# Side-chain swaps in a nanobody against a DUF1840 protein

A leucine ends the chain of the target, a DUF1840 domain-containing protein from Paraburkholderia, offering a binder both a greasy side chain and terminal backbone oxygens. Beside it lie hydrophobic residues bordered by polar and charged ones.

Target sequence: MLVTFRSPASPDVIMLKNLAQYLLGLIGKHLETIGVIQHAELSRAINRLETAISEEAQADVALESLYHVPDAHGHTTGEDHRGLAQRAWPLLDMMREASRQNVDIIWGL

Starting nanobody (VHH): EVQLVESGGGLVQPGGSLRLSCAASGFTISDNWSSWVRQAPGKGLEWIGRIITDGSTGYNPSLKSLVTISRDNSKNTLYLQMNSLRAEDTATYYCATLIRDDDGLLHPYWGQGTTVTVSS

Computed backbone of the complex, before any changes:
Amino acid sequence: MLVTFRSPASPDVIMLKNLAQYLLGLIGKHLETIGVIQHAELSRAINRLETAISEEAQADVALESLYHVPDAHGHTTGEDHRGLAQRAWPLLDMMREASRQNVDIIWGL
Amino acid sequence: EVQLVESGGGLVQPGGSLRLSCAASGFTISDNWSSWVRQAPGKGLEWIGRIITDGSTGYNPSLKSLVTISRDNSKNTLYLQMNSLRAEDTATYYCATLIRDDDGLLHPYWGQGTTVTVSS
Repeated sequence: MLVTFRSPASPDVIMLKNLAQYLLGLIGKHLETIGVIQHAELSRAINRLETAISEEAQADVALESLYHVPDAHGHTTGEDHRGLAQRAWPLLDMMREASRQNVDIIWGL
Repeated sequence: EVQLVESGGGLVQPGGSLRLSCAASGFTISDNWSSWVRQAPGKGLEWIGRIITDGSTGYNPSLKSLVTISRDNSKNTLYLQMNSLRAEDTATYYCATLIRDDDGLLHPYWGQGTTVTVSS
């Protein structure tokens, strides 16, 4: 099941429903069938997502130090071995451009 | 009060055609993006397509050859034309729109749905 995020400022961003639900949760939103990331909330949403990415990176470094694991990003999921930064980057980039151009991001339409 | 009311559903034979209507009130349909979405029994929601303010349409690629979305601005009404209907097109069909409020925020609004049953 795929979710497509759309914005006037960017090409569409397509991802699996589970990833979309996770990323929206990080920025304080629920994946509804039709929804909006309002322009007014983009600055806060970007900060929350960047913080989550930074926190994952710090946790991965700590885990690697403690257990001598060369790649901590994929150790717990088994499904997607890429870290949050890589998985989130297309949406984060869309949010940054939408913020710069003062436009909303929508999905489900 | 914003309201969307779908109509035109019913029983239709396989291979048949049907046009659904979505009557809008409390706002101007042509000023907003609108979509048709369906839900088959026991299934999740499936996006059918959209129409935007300039009249441009976009469709779910798997349905594109079977459906056409149009709008009659004088009646403030959105339409979904469906052709070559099959049993798997049995679903409740909804229209939805995003409406910008006085503070500039977009909010989604849904109709109640109209049910289409494709059966011999």

Numbering runs sequentially along each chain, without an antibody scheme. However plausible they look, all structures and binding effects here are computed, not measured.

At the start, the binder's Trp33, Ser35, Trp47, Arg50 and Leu98 surround that terminal leucine, Leu109. The binder's CDR3 loop also reaches target Ile34, Val36, Gln38, Asp104 and Ile106, while framework Leu45 and Trp110 rest against target Thr33. Each mutant is made from, and compared with, the best design so far, called the template.

## I52S

How is predicted binding affected by I52S in CDR2? Negatively. Binder Ile52 has no lasting contact with the target, yet the serine mutant cannot be placed reliably. The contacts do not explain the loss, and the template stays.

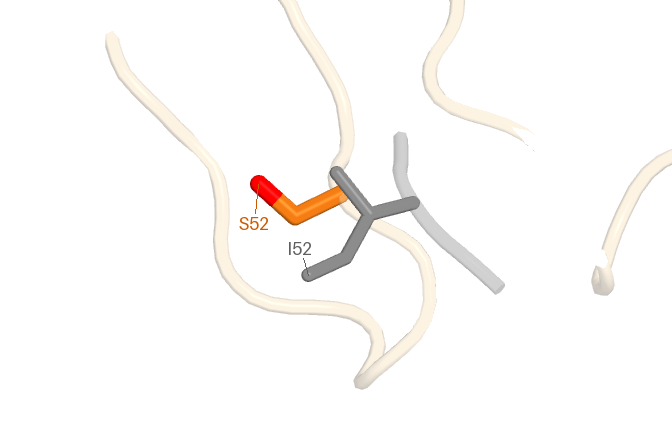
I52S, with the old side chain gray and the new one orange; target residues, blue in close-ups, are too distant to appear here. Here and below, any dashes link polar atoms that lie close in one sampled model; the text goes by what most predictions agree on, which may be fewer bonds.

## S35Y and R50K

Relative to the template, would S35Y in CDR1 with R50K in CDR2 be expected to raise or lower binding? Lower it, most likely by a lot. Binder Ser35 and Arg50 both lie against target Leu109, and Arg50 hydrogen-bonds to its backbone despite the like charge of target Arg6 nearby. The mutant has no dependable pose. Tyrosine may crowd the leucine, or lysine may miss the bond, but the effects cannot be separated.

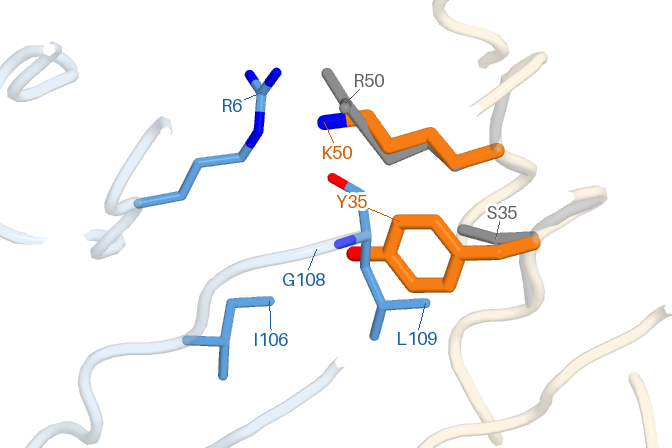
S35Y and R50K laid onto the template's pose, with target Arg6, Ile106, Gly108 and Leu109.

## P108I

Does P108I in CDR3 strengthen or weaken the modelled complex? It weakens it greatly. Binder Pro108 sits against target Ile34, whereas the isoleucine mutant finds no convincing fit. A larger, branched residue may be awkward in this version of the loop.

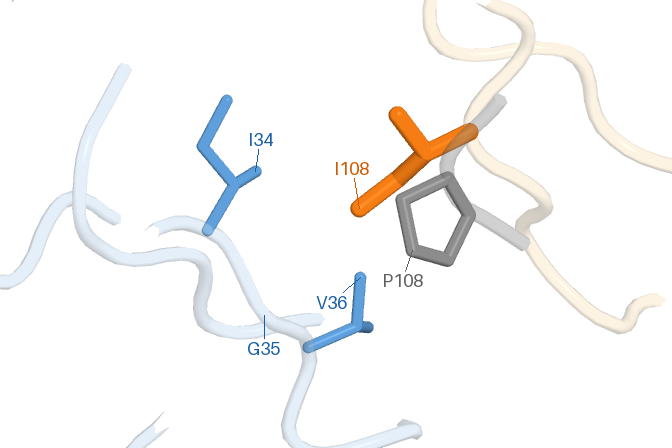
P108I beside target Ile34, Gly35 and Val36.

## G104D

How does G104D in CDR3 affect predicted binding? Positively. Binder Gly104 only grazes target Gln38, while the new aspartate hydrogen-bonds to target His39. A carboxylate is a good partner for a histidine ring, which plausibly explains the gain. This mutant becomes the template, so both chains now have an Asp104.

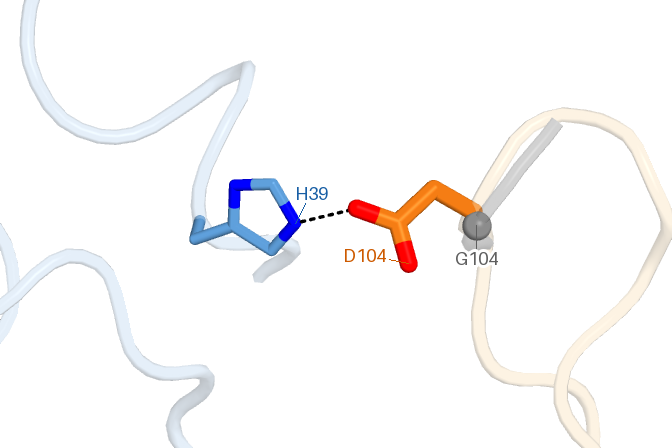
G104D with target His39.

## L98I

Would L98I in CDR3 be expected to raise or lower binding? Lower it, most likely. In this template, binder Leu98 nestles against target Ile34, Val36 and Ile106. Isoleucine keeps these partners and adds Leu109, so lost contacts are not the explanation. Branching nearer the backbone may suit this hydrophobic surface less well.

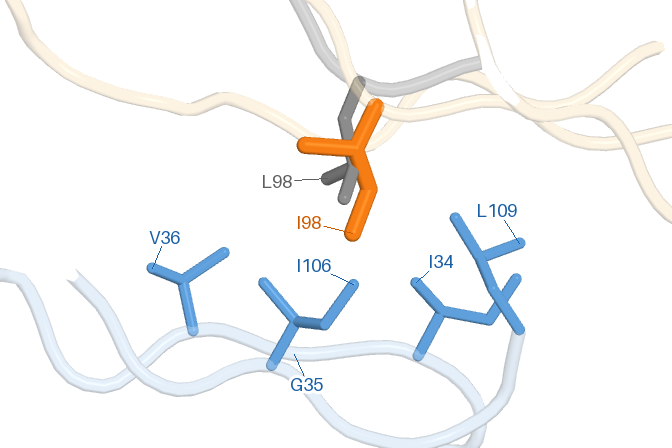
L98I among target Ile34, Gly35, Val36, Ile106 and Leu109.

## W33M

Does W33M in CDR1 strengthen or weaken the predicted complex? It weakens it. Binder Trp33 covers target Ile106 and Leu109, and methionine reaches the same residues. A slim, flexible chain probably buries them less effectively than a broad, rigid ring.

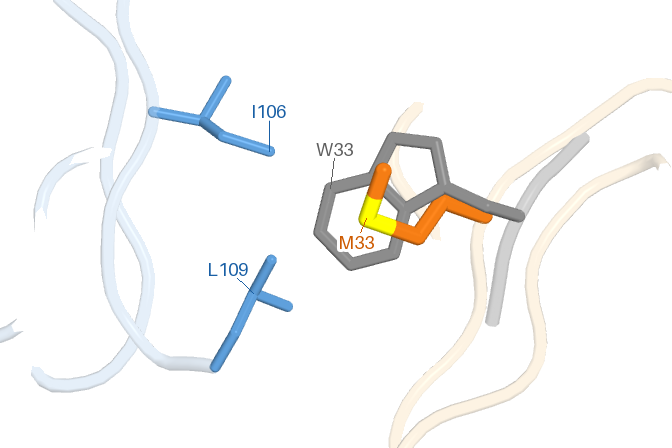
W33M with target Ile106 and Leu109.

## R100Y, D104T and L105I

How is computed binding affected by R100Y, D104T and L105I, all in CDR3? Very negatively. In the template, binder Arg100 forms a salt bridge with target Asp104, binder Asp104 bonds to target His39, and binder Leu105 leans on target Gln38. The mutant cannot be positioned with confidence. Losing the charge pair is a reasonable suspect, though any of the swaps could contribute.

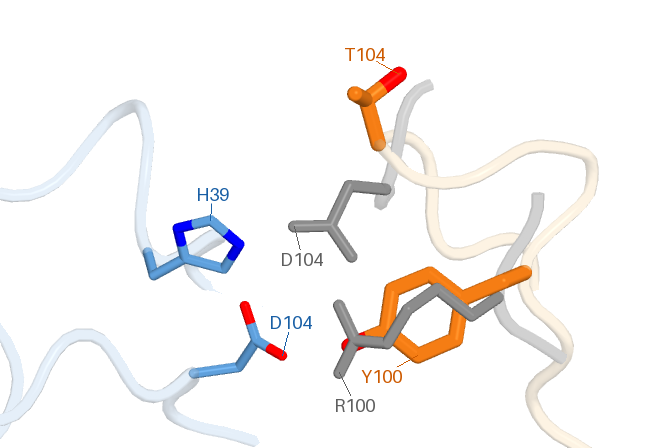
R100Y and D104T overlaid on the template's pose, with target His39 and Asp104.

## R50T, R100E and L106E

Should R50T in CDR2, with R100E and L106E in CDR3, raise or lower predicted binding? Lower it, and steeply. Binder Arg50 touches target Leu109, and Arg100 pairs with target Asp104. Binder Leu106 lies on target Val36 and Asp104 while making a backbone hydrogen bond to Gln38. No credible pose remains, perhaps because the new carboxylates would flank an acidic target residue, one of them on a hydrophobic spot.

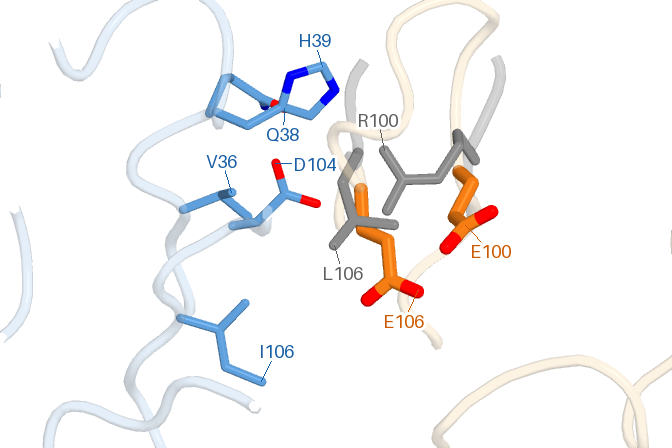
R100E and L106E laid onto the template's pose, with target Val36, Gln38, His39, Asp104 and Ile106.

## R100E and L106P

Do the CDR3 swaps R100E and L106P strengthen or weaken the modelled complex? They weaken it severely, leaving its arrangement uncertain. Glutamate reverses the charge facing target Asp104. Proline lacks an amide hydrogen and restricts the backbone, so it could also disrupt the bond from binder Leu106 to target Gln38.

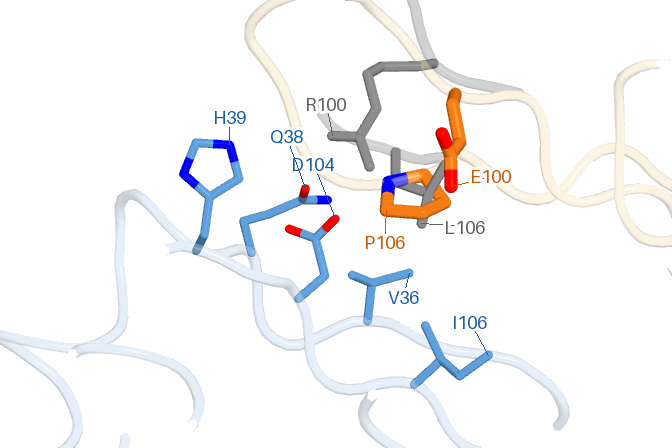
R100E and L106P overlaid on the template's pose, with target Val36, Gln38, His39, Asp104 and Ile106.

## W33R and L105T

How is predicted binding affected by W33R in CDR1 with L105T in CDR3? Very negatively. Binder Trp33 normally shields target Ile106 and Leu109, and Leu105 meets target Gln38; the mutant has no trustworthy placement. Arginine would bring charge to a greasy patch near target Arg6, and threonine has less reach than leucine. Either might be costly.

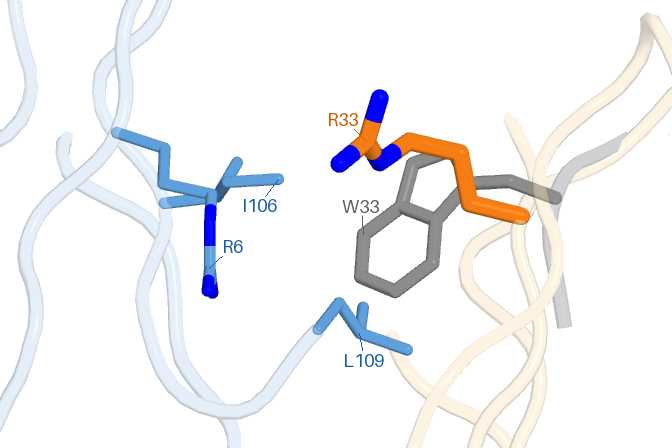
W33R with target Arg6, Ile106 and Leu109.

## R100Y and P108F

Would R100Y and P108F in CDR3 be expected to raise or lower binding? Most likely lower it sharply. Tyrosine cannot reproduce the salt bridge to target Asp104, and phenylalanine adds bulk where binder Pro108 only brushes target Ile34 in this template. The mutant yields no reliable structure of the complex, and the blame cannot be divided.

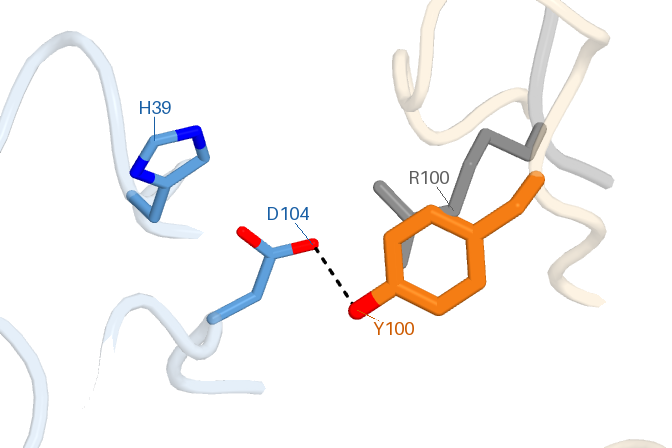
R100Y near target His39 and Asp104.

## L106I and P108I

Do L106I and P108I in CDR3 strengthen or weaken the computed complex? They weaken it. The binder's new Ile106 retains leucine's contacts with target Val36, Asp104 and Gln38, and Ile108 presses more fully on target Ile34 than proline does.

Elsewhere, binder Val37 gains contact with target Thr33, and Arg100 gains a hydrogen bond to target His39. However, binder Trp33 and Arg50 let go of target Leu109, and Trp110 leaves target Thr33. Closer packing at one spot seems to come at the expense of the wider interface.

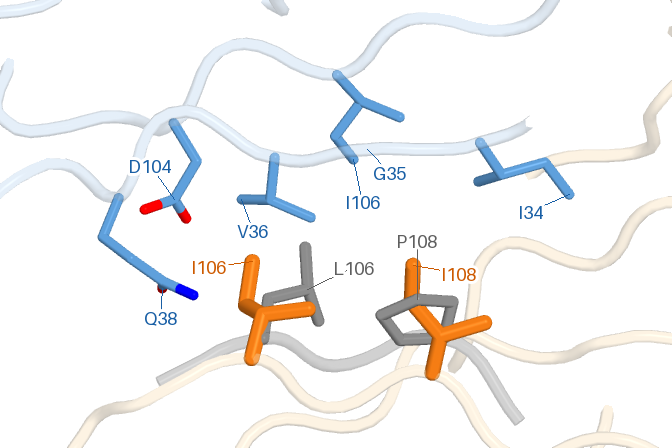
L106I and P108I with target Ile34, Gly35, Val36, Gln38, Asp104 and Ile106.

## L106F and P108A

How do L106F and P108A in CDR3 affect predicted binding? Very negatively, with no clear binding geometry left. Phenylalanine may be too large for leucine's place against target Val36 and Asp104. Alanine also removes the proline ring beside target Ile34, however, so neither swap is tested alone.

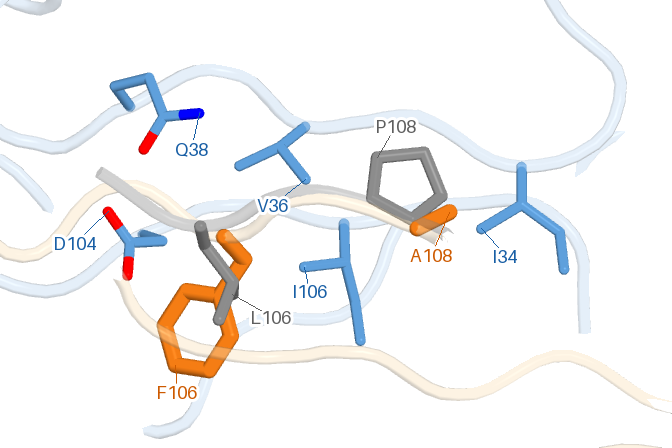
L106F and P108A laid onto the template's pose, with target Ile34, Val36, Gln38, Asp104 and Ile106.

## R100E

Would R100E alone be expected to raise or lower binding? Lower it, most likely by a wide margin. This CDR3 swap replaces the salt bridge partner of target Asp104 with a like charge, and the binder can no longer be placed confidently. Attraction turning into repulsion is the natural inference, and could suffice to explain the earlier mutants containing R100E.

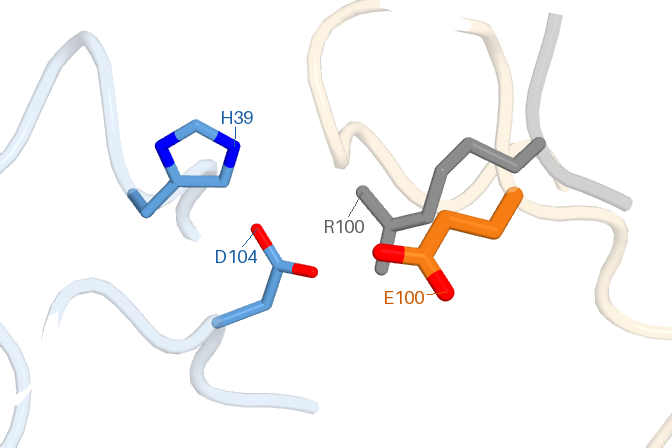
R100E overlaid on the template's pose, with target His39 and Asp104.

## I29L, I99V and D104G

Does I29L in CDR1, with I99V and D104G in CDR3, strengthen or weaken the predicted complex? It strengthens it, and all three swaps enter the template. Binder positions 29 and 99 make no persistent target contact before or after. Restoring Gly104 trades the hydrogen bond to target His39 for glancing contact with Gln38 and His39, so that bond is evidently dispensable.

This mutant differs from the start only by I29L and I99V, so the pair helps, possibly by adjusting loop shape. The contacts do not show how.

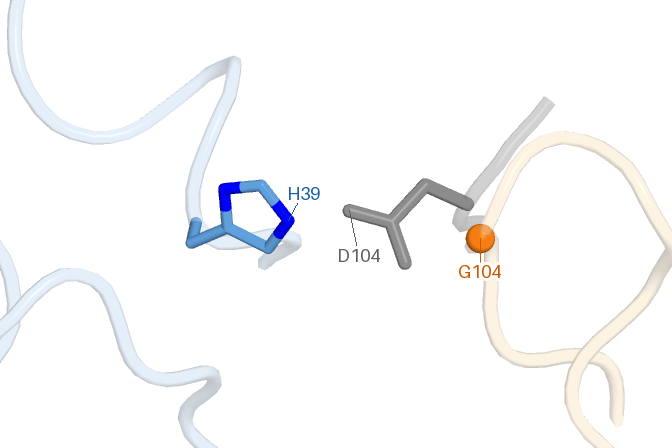
D104G beside target His39.

## S35T, R50K and G104H

How is modelled binding affected by S35T, R50K and G104H, one in each CDR? Very negatively. In the template, binder Ser35 skims target Gly108 and Leu109, Arg50 holds Leu109 by packing and a hydrogen bond, and Gly104 lightly meets target Gln38 and His39. The mutant settles into no dependable pose. Both mutants containing R50K fare badly, but both also enlarge residue 35, so the cause stays open.

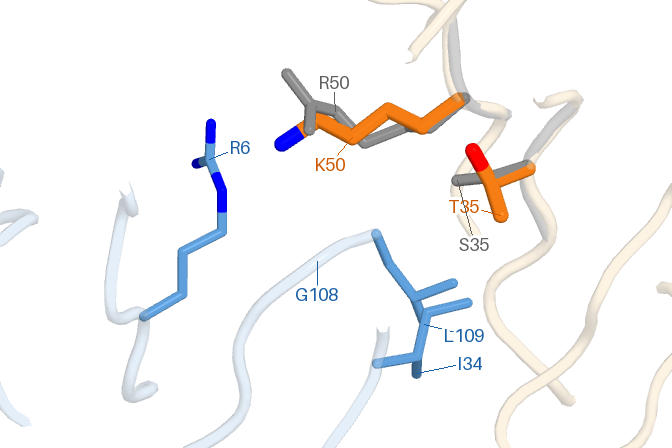
S35T and R50K laid onto the template's pose, with target Arg6, Ile34, Gly108 and Leu109.

## N32Y and P108A

Would N32Y in CDR1 with P108A in CDR3 be expected to raise or lower binding? Raise it, most likely, and both swaps are carried forward. Neither asparagine nor tyrosine at binder position 32 steadily touches the target, and Ala108 makes less contact with target Ile34 than proline does. The contacts therefore leave the gain unexplained. Still, alanine is tolerated here, which casts more suspicion on phenylalanine in the earlier pairing of L106F with P108A.

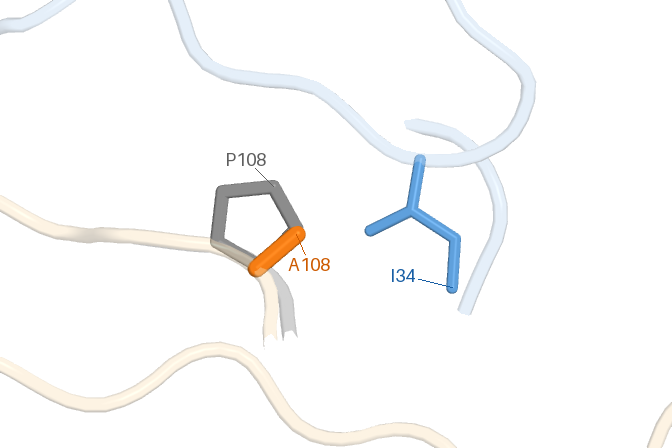
P108A next to target Ile34.

## L106I

Does L106I alone in CDR3 strengthen or weaken the predicted complex? It weakens it greatly. Binder Leu106 fits against target Val36 and Asp104 and makes a backbone bond to Gln38, whereas the mutant has no convincing placement. Isoleucine keeps those contacts when paired with P108I on an earlier template, at a smaller cost, so the penalty for its branching probably depends on the surrounding loop.

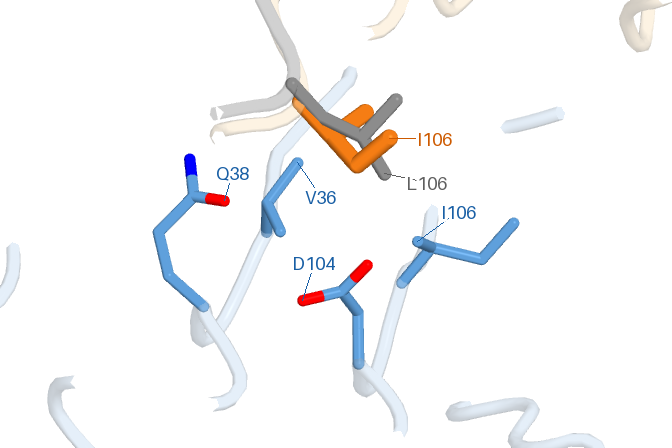
L106I overlaid on the template's pose, with target Val36, Gln38, Asp104 and Ile106.

## The resulting design and what the target wants

The best design overall carries I29L, N32Y, I99V and P108A. It is predicted to bind far better than the start, with moderate confidence in the modelled interface.

Final sequence: EVQLVESGGGLVQPGGSLRLSCAASGFTLSDYWSSWVRQAPGKGLEWIGRIITDGSTGYNPSLKSLVTISRDNSKNTLYLQMNSLRAEDTATYYCATLVRDDDGLLHAYWGQGTTVTVSS

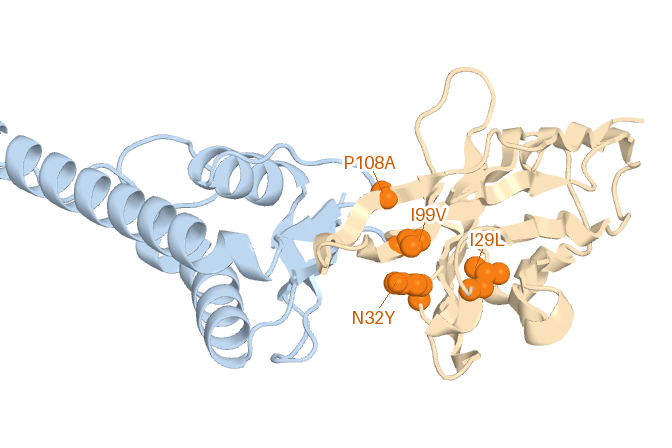
The whole final complex, with the target pale blue, the binder pale orange and side chains that differ from the start as orange spheres.

The predictions favor well-shaped hydrophobic cover for target Ile34, Val36, Ile106 and Leu109. On the binder, that means a broad aromatic ring at position 33 and leucine, in preference to isoleucine, at 98 and 106. Framework Leu45, Trp47 and Trp110 extend the packing, though no swap tests them.

At the polar border, they favor a positive Arg100 opposite target Asp104. The best designs also keep a small Ser35 and a hydrogen-bonding Arg50 at the target's terminal leucine, and Leu105 against target Gln38, although the evidence for these comes only from combined swaps. Binder position 104 works with glycine or aspartate, and 108 with proline or alanine, depending on the other residues present.

The predictions argue against negative charge facing target Asp104 and bulk at binder position 108, and more tentatively against charges on the hydrophobic patch or crowding around target Leu109. They favor preserving the central contacts while varying nearby loop residues that scarcely meet the target.